Engineer: The target is an EthD domain-containing protein from Diaporthales, with this sequence: MASTTSHVTVLYPNKEGYKFDMDYYLKKHMPLVQDKWGSFGLKQYYVTDLRGEDQPYTVTCTLVWEGGLEGFAKGVEAAGAEVMGDVSNFSSEQPLLIKGSVVGTMN

The starting binder is a nanobody with this sequence: QVQLVESGGGLVQSGDSLRLSCTASGRIDSNYYLGWYRQAPGKRRELVADISYAGKTNYADSVKGRFTISRDNTKDTVYLQMNSLKPEDTAVYYCNAFDSETMPQYWGKGTQVTVSS

The predicted pose of the binder on its target:
């Protein structure tokens, strides 16, 4: 059966006066995400700190989903409100989400 | 845009009941979850309960059996029936709308619930 690895990337906008609590994000929010969504195919995540750079976003998180985006959709149905409701605890900005299938890798 | 207006908060004694309501304005489609969160001073905002358009509910463990969430889709209103209130339930209660298709959150300004011993 062919792998249908997909990415969901969460992007926090770089707006003047933004607030982002990275410690809460790494120690509280991402463990919540793993707890709620791990059983739906979330296998890995990467948090990238873009702060201190003149870039359109301050923080990103790429969520790696084995079995495609159907697992993500089921995760949103099961606990999406709770996961996204926690954003107010660490970010002044609502994130953007982009998603798609992985169609190429190196090696 | 979605705006949310809560009502029903107040000061009650331990063991009492309160009913919160929250009316959403704007477009509430079948993809919206409505819910209640609470925040006590010095604590993070935490889920109390949420409910899908179809009526599927989710509750925090601390309120299971005591609180009941419901929604009236014809009035775009979500309710929280809070029974057997404890001092630990003291918090500002926030109404929330979550668009599960596009992922934004909308929040009310909150209503204070205070439970005296």
């Amino acid at each position: 059966m062919a792998s249908t690895t997909s990415h969901v990337t969460v992007l926090y906008p770089n707006k003047e006066g933004y607030k982002f609590d990275m410690d809460y994000y790494l120690k509280k929010h991402m463990p919540l995400v793993q707890d709620k969504w791990g059983s739906f195919g979330l296998k890995q995540y990467y948090v990238t700190d873009l702060r201190g750079e003149d870039q359109p976003y301050t923080v990103t998180c790429t969520l790696v989903w084995e079995g495609g985006l159907e697992g993500f959709a089921k995760g949103v149905e099961a606990a999406g409100a709770e996961v996204m409701g926690d954003v107010s605890n660490f970010s002044s900005e609502q994130p953007l989400l982009i998603k798609g299938s992985v169609v190429g890798t190196m090696n | 845009q979605v705006q949310l207006v809560e009502s029903g908060g107040g000061l009650v004694q331990s063991g009492d009941s309160l009913r919160l309501s929250c009316t959403a304005s704007g477009r509430i489609d079948s993809n919206y979850y409505l819910g209640w969160y609470r925040q006590a001073p010095g604590k993070r905002r935490e889920l109390v309960a949420d409910i899908s358009y179809a009526g599927k509910t989710n509750y925090a463990d601390s309120v299971k059996g005591r609180f009941t969430i419901s929604r009236d889709n014809t009035k775009d209103t979500v309710y929280l029936q809070m029974n057997s209130l404890k001092p630990e339930d003291t918090a500002v209660y926030y109404c929330n709308a979550f668009d599960s298709e596009t992922m934004p959150q909308y929040w009310g300004k909150g209503t204070q619930v205070t439970v005296s011993s």

Where do they meet?

Analyst: Mostly along the target's helices. With each chain numbered sequentially, rather than by an antibody scheme, the binder's CDR3 loop covers target Val76, Gly80, Ala81 and Met84 and reaches Leu97 on a strand and Gln94 in a loop. CDR1 meets target Glu77 and Ala81, while the framework lies against target Tyr24, Ala81, Glu82, Gly85 and Asn89. These structures and every shift in binding are computed, with no measurement to confirm them.

Engineer: What happens with binder Phe98 to Ala?

Analyst: Phe98, in CDR3, rests against target Val76, Gly80, Ala81 and Met84. The calculation strongly disfavors the edit, and the variant has no reliable placement on the target. The small glycine and alanine probably leave a shallow hollow on the helix, which a ring can fill and a methyl group cannot.

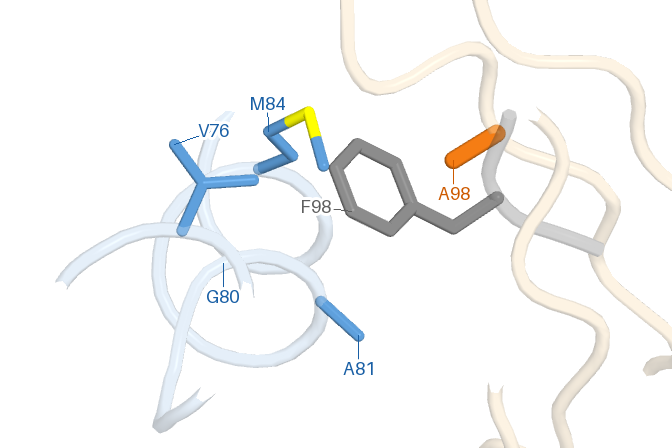
Binder Phe98 to Ala, with the old side chain in gray, the new one in orange, and target Val76, Gly80, Ala81 and Met84 in blue. Dashes in these pictures mark polar contacts in a single prediction; the text follows the consensus of the predictions, so the two can differ.

Engineer: And Ser100 to Gln, in the same binder loop?

Analyst: Ser100 only grazes target Val76. Computed binding goes down sharply, again without a dependable bound structure. So light a contact does not explain the loss, though the loop may need a small residue here. The starting design remains the current lead.

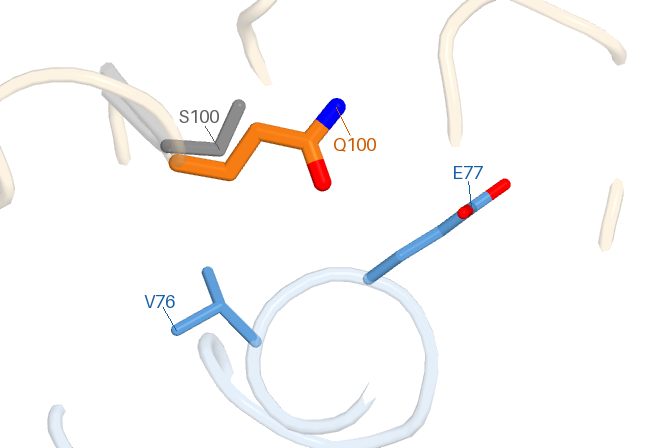
Binder Ser100 to Gln, beside target Val76 and Glu77.

Engineer: What about binder Tyr33 to Phe?

Analyst: Tyr33, in CDR1, touches target Ala81 and hydrogen-bonds to the backbone of Glu77. The edit is predicted to boost binding, and this variant becomes the current lead. Phe33 gives up the hydrogen bond and lies against both residues, suggesting that the ring matters more than the hydroxyl.

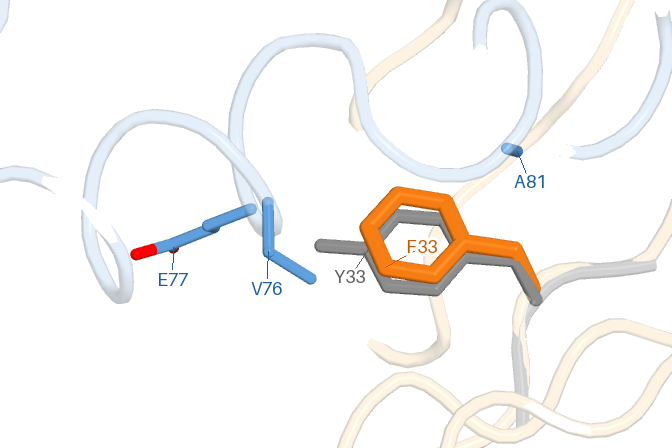
Binder Tyr33 to Phe, with target Val76, Glu77 and Ala81.

Engineer: How does binder Met103 to Glu fare?

Analyst: Met103, in CDR3, nestles among target Val76, Met84 and Leu97. This variant is heavily disfavored by the calculation and is dropped. No trustworthy complex emerges, probably because a carboxylate would have to shed water to enter that nonpolar patch.

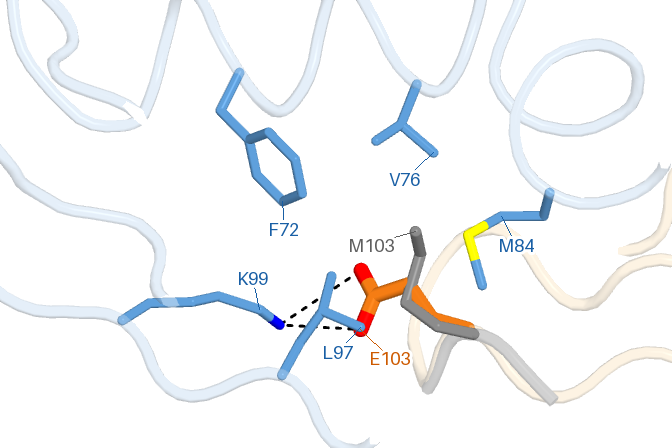
Binder Met103 to Glu, near target Phe72, Val76, Met84, Leu97 and Lys99.

Engineer: And its neighbor, binder Pro104 to Asp?

Analyst: Pro104 just brushes target Gln94. Computed binding goes up, so Asp104 joins the current lead. It touches Gln94 just as lightly, leaving the gain unexplained by contacts. One possibility is that removing proline lets the loop's backbone settle more comfortably.

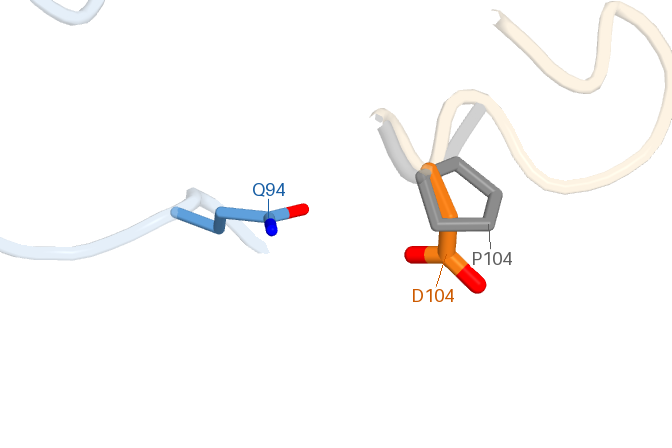
Binder Pro104 to Asp, next to target Gln94.

Engineer: What does binder Phe33 to Ile do?

Analyst: Phe33 lies against target Glu77 and Ala81. The edit is predicted to diminish binding, so Phe stays. Ile33 keeps only the Ala81 contact, and binder Gln105 loses a hydrogen bond to the backbone of target Gly85. A shorter, branched side chain seems unable to span what the ring covers.

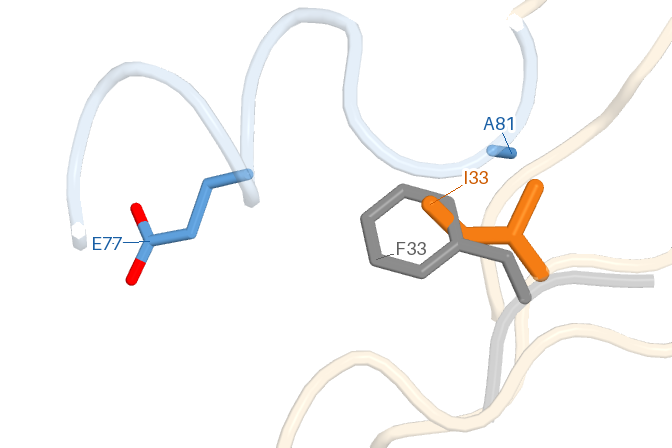
Binder Phe33 to Ile, with target Glu77 and Ala81.

Engineer: Suppose the edit is binder Met103 to Trp?

Analyst: Met103 contacts target Val76, Met84 and Leu97. Computed binding goes down, and Met is kept. Trp103 retains those partners and adds target Trp37 and Phe72, but touching more need not mean fitting better. Flexible methionine may follow this surface more easily than a bulky, rigid indole.

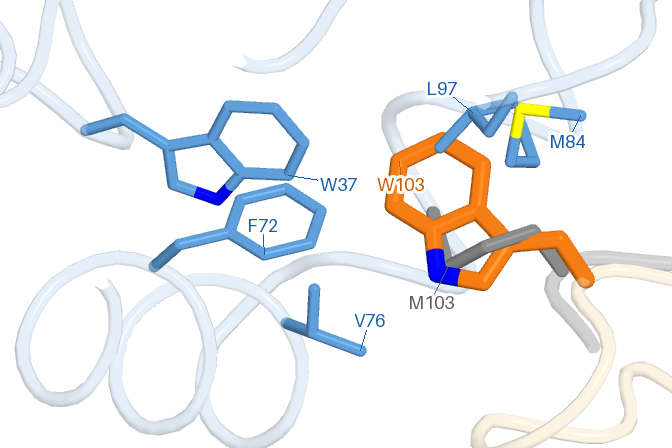
Binder Met103 to Trp, among target Trp37, Phe72, Val76, Met84 and Leu97.

Engineer: What about two binder edits together, Lys56 to Arg and Asp104 to Leu?

Analyst: Lys56, in CDR2, has no lasting contact with the target, and Asp104 skims target Gln94. The pair is favored by the calculation, and both enter the current lead. Arg56 hydrogen-bonds to the backbone of target Glu77 and Ala78 and leans on Ala78, while Leu104 settles against Gln94. Either could help, and this variant cannot separate them.

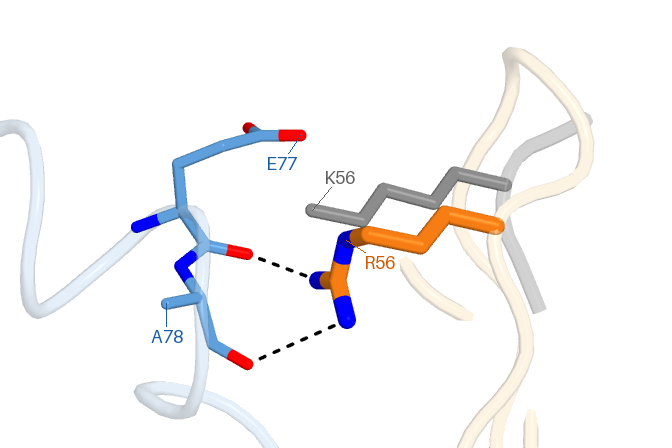
Binder Lys56 to Arg, beside target Glu77 and Ala78.

Engineer: How about binder Phe33 to Leu?

Analyst: The ring spans target Glu77 and Ala81. With Leu, computed binding goes down steeply, and the current lead stands. Leu33 reaches only Ala81. Elsewhere, binder Asn58 loses a hydrogen bond to target Glu82, and binder Leu104 loses its packing against target Gln94, hinting that the ring helps seat the whole nanobody.

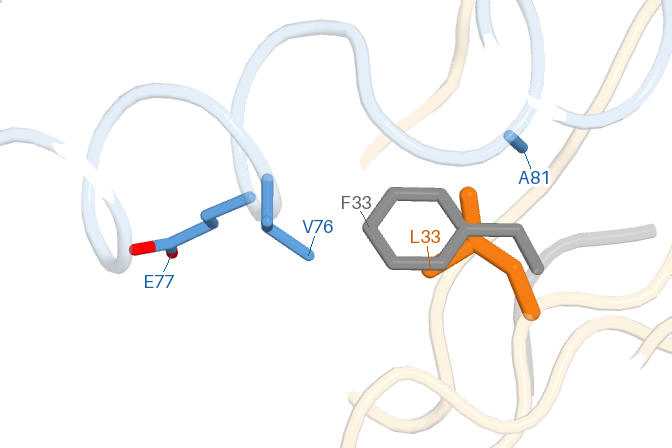
Binder Phe33 to Leu, with target Val76, Glu77 and Ala81.

Engineer: And binder Gln105 to Val?

Analyst: Gln105, in CDR3, touches target Met84 and hydrogen-bonds to the backbone of Met84 and Gly85, while its own backbone bonds to target Gln94. The calculation favors the edit, which is carried forward. Val105 keeps the Met84 packing and the Gln94 bond but gives up the other hydrogen bonds. A compact nonpolar group plausibly suits Met84 better than an amide whose bonds must repay the cost of leaving water.

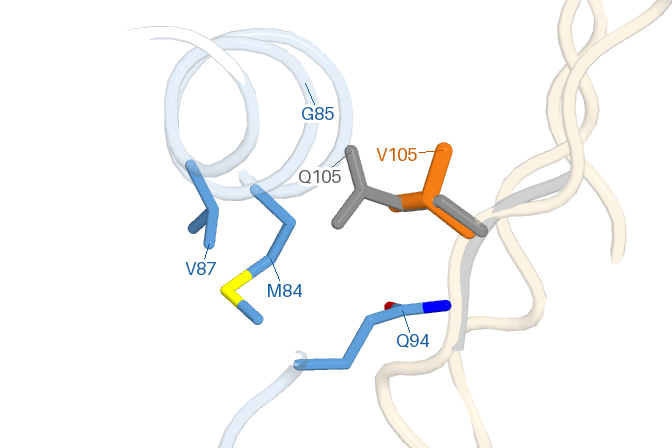
Binder Gln105 to Val, near target Met84, Gly85, Val87 and Gln94.

Engineer: With Val105 in the binder, what does Phe33 to Leu do?

Analyst: Phe33 still covers target Glu77 and Ala81. The edit is again predicted to diminish binding greatly and is discarded. Leu33 meets only Ala81, and the same contacts from binder Asn58 and Leu104 disappear. Being hydrophobic appears insufficient at this position.

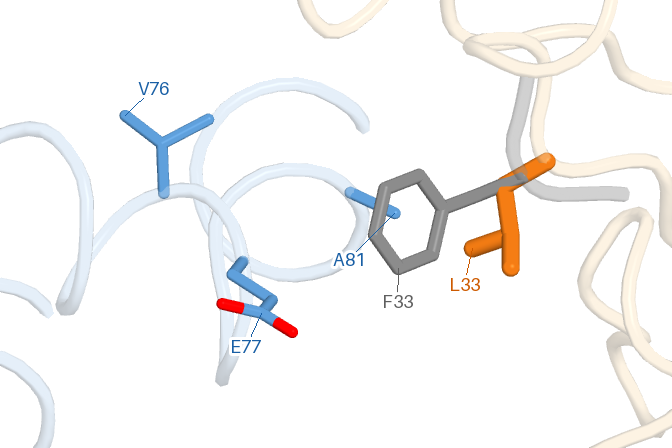
Binder Phe33 to Leu, alongside target Val76, Glu77 and Ala81.

Engineer: What comes of binder Val105 to Asn?

Analyst: Val105 sits against target Met84, with its backbone bonded to target Gln94. Computed binding goes down, so Val stays. Asn105 keeps the Gln94 bond but trades the packing for a hydrogen bond to the Met84 backbone. That suggests nonpolar contact is worth more here than an added polar bond.

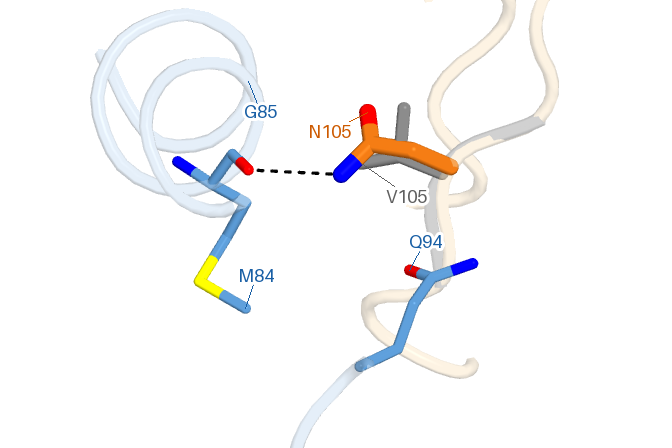
Binder Val105 to Asn, with target Met84, Gly85 and Gln94.

Engineer: What about the reversal, binder Phe33 to Tyr?

Analyst: Phe33 rests on target Glu77 and Ala81. Computed binding is essentially unchanged, and the current lead keeps Phe. Tyr33 touches both residues and restores the hydrogen bond to the Glu77 backbone. Either ring appears to serve now, so the earlier advantage of Phe may depend on the rest of the binder.

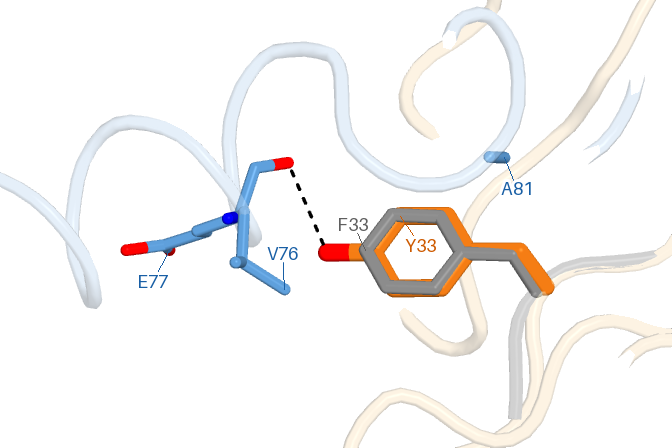
Binder Phe33 to Tyr, beside target Val76, Glu77 and Ala81.

Engineer: And binder Arg56 to Lys?

Analyst: Arg56 touches target Ala78 and bonds to the backbone of Glu77 and Ala78. The calculation has no clear preference, so Arg remains. Lys56 makes no persistent contact, which implies that arginine's bonds add little. The earlier paired gain therefore more likely comes from binder Leu104.

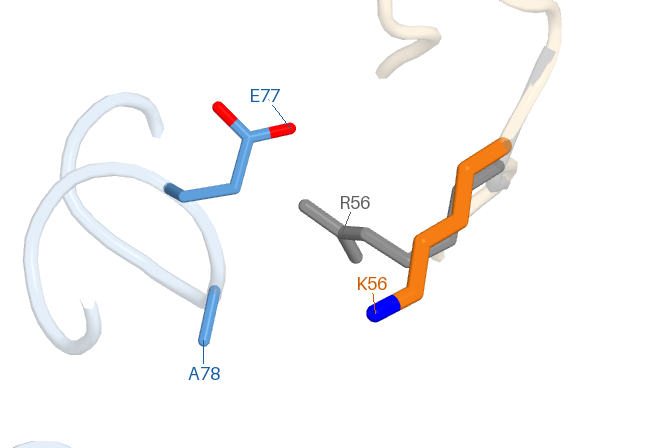
Binder Arg56 to Lys, with target Glu77 and Ala78.

Engineer: What about the opposite charge, binder Arg56 to Asp?

Analyst: Arg56 has those same contacts with target Glu77 and Ala78. Predicted binding holds about level, and the current lead is unchanged. Asp56 does not engage the target steadily. Since even a charge reversal is tolerated, this position is probably peripheral.

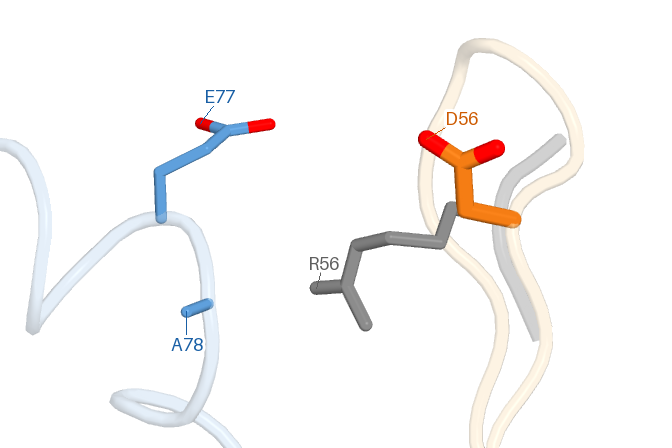
Binder Arg56 to Asp, near target Glu77 and Ala78.

Engineer: How do binder Phe33 to Trp and Phe98 to Tyr fare together?

Analyst: Phe33 meets target Glu77 and Ala81, and Phe98 covers target Val76, Gly80, Ala81 and Met84. The variant is strongly disfavored by the calculation, and neither edit is kept. Trp33 scarcely reaches Glu77, and Tyr98 loses Val76. Binder Trp107 gains contact with target Ser88, but binder Leu47 and Asn58 lose their hold on target Glu82, as does Leu104 on target Gln94. The larger side chains may shift the nanobody, though neither can be blamed alone.

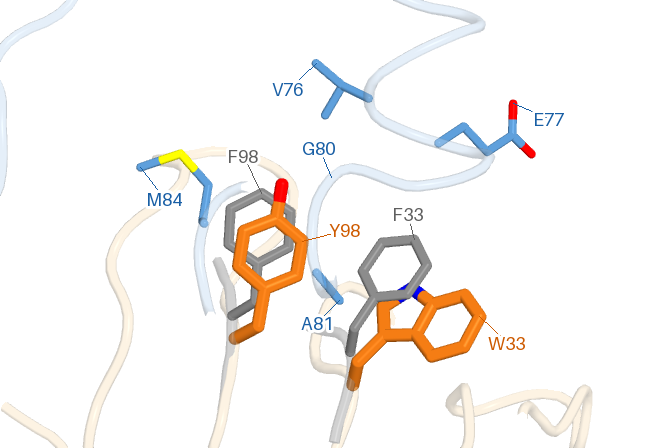
Binder Phe33 to Trp and Phe98 to Tyr, with target Val76, Glu77, Gly80, Ala81 and Met84.

Engineer: Which design comes out best overall?

Analyst: The one carrying Tyr33 to Phe, Lys56 to Arg, Pro104 to Leu and Gln105 to Val. Its computed binding is far above that of the start, and its interface is predicted with confidence. Its sequence is: QVQLVESGGGLVQSGDSLRLSCTASGRIDSNYFLGWYRQAPGKRRELVADISYAGRTNYADSVKGRFTISRDNTKDTVYLQMNSLKPEDTAVYYCNAFDSETMLVYWGKGTQVTVSS

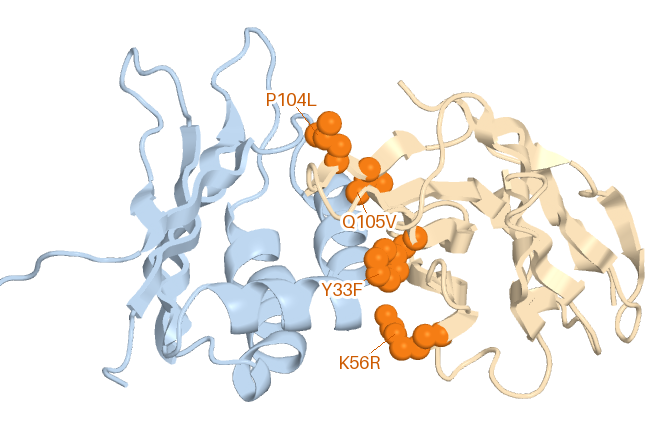
The whole final complex, with the target in pale blue, the binder in pale orange, and side chains that differ from the start as orange spheres.

Engineer: So what does this target want from a binder?

Analyst: The predictions favor well-fitted nonpolar side chains over target Val76, Gly80, Ala81, Met84 and Leu97. On the binder, that means Phe at 98, flexible Met at 103, compact Val at 105, and a Phe or Tyr ring at 33. Leu appears useful at 104, while 56 accepts Arg, Lys or Asp. Around this core, the modelled binder places Tyr37 and Trp107 on target Gly85, Leu47 and Asn58 on target Glu82, and Arg44 and Arg45 on target Asn89, with a salt bridge from Arg44 to target Asp21, although no variant tests those positions.

The predictions argue against Ala at binder position 98, Gln in place of Ser100, Glu or Trp at 103, polar amides at 105, Ile or Leu at 33, and enlarging 33 and 98 together. On this surface, they seem to reward matching shape more than extra hydrogen bonds or bulk.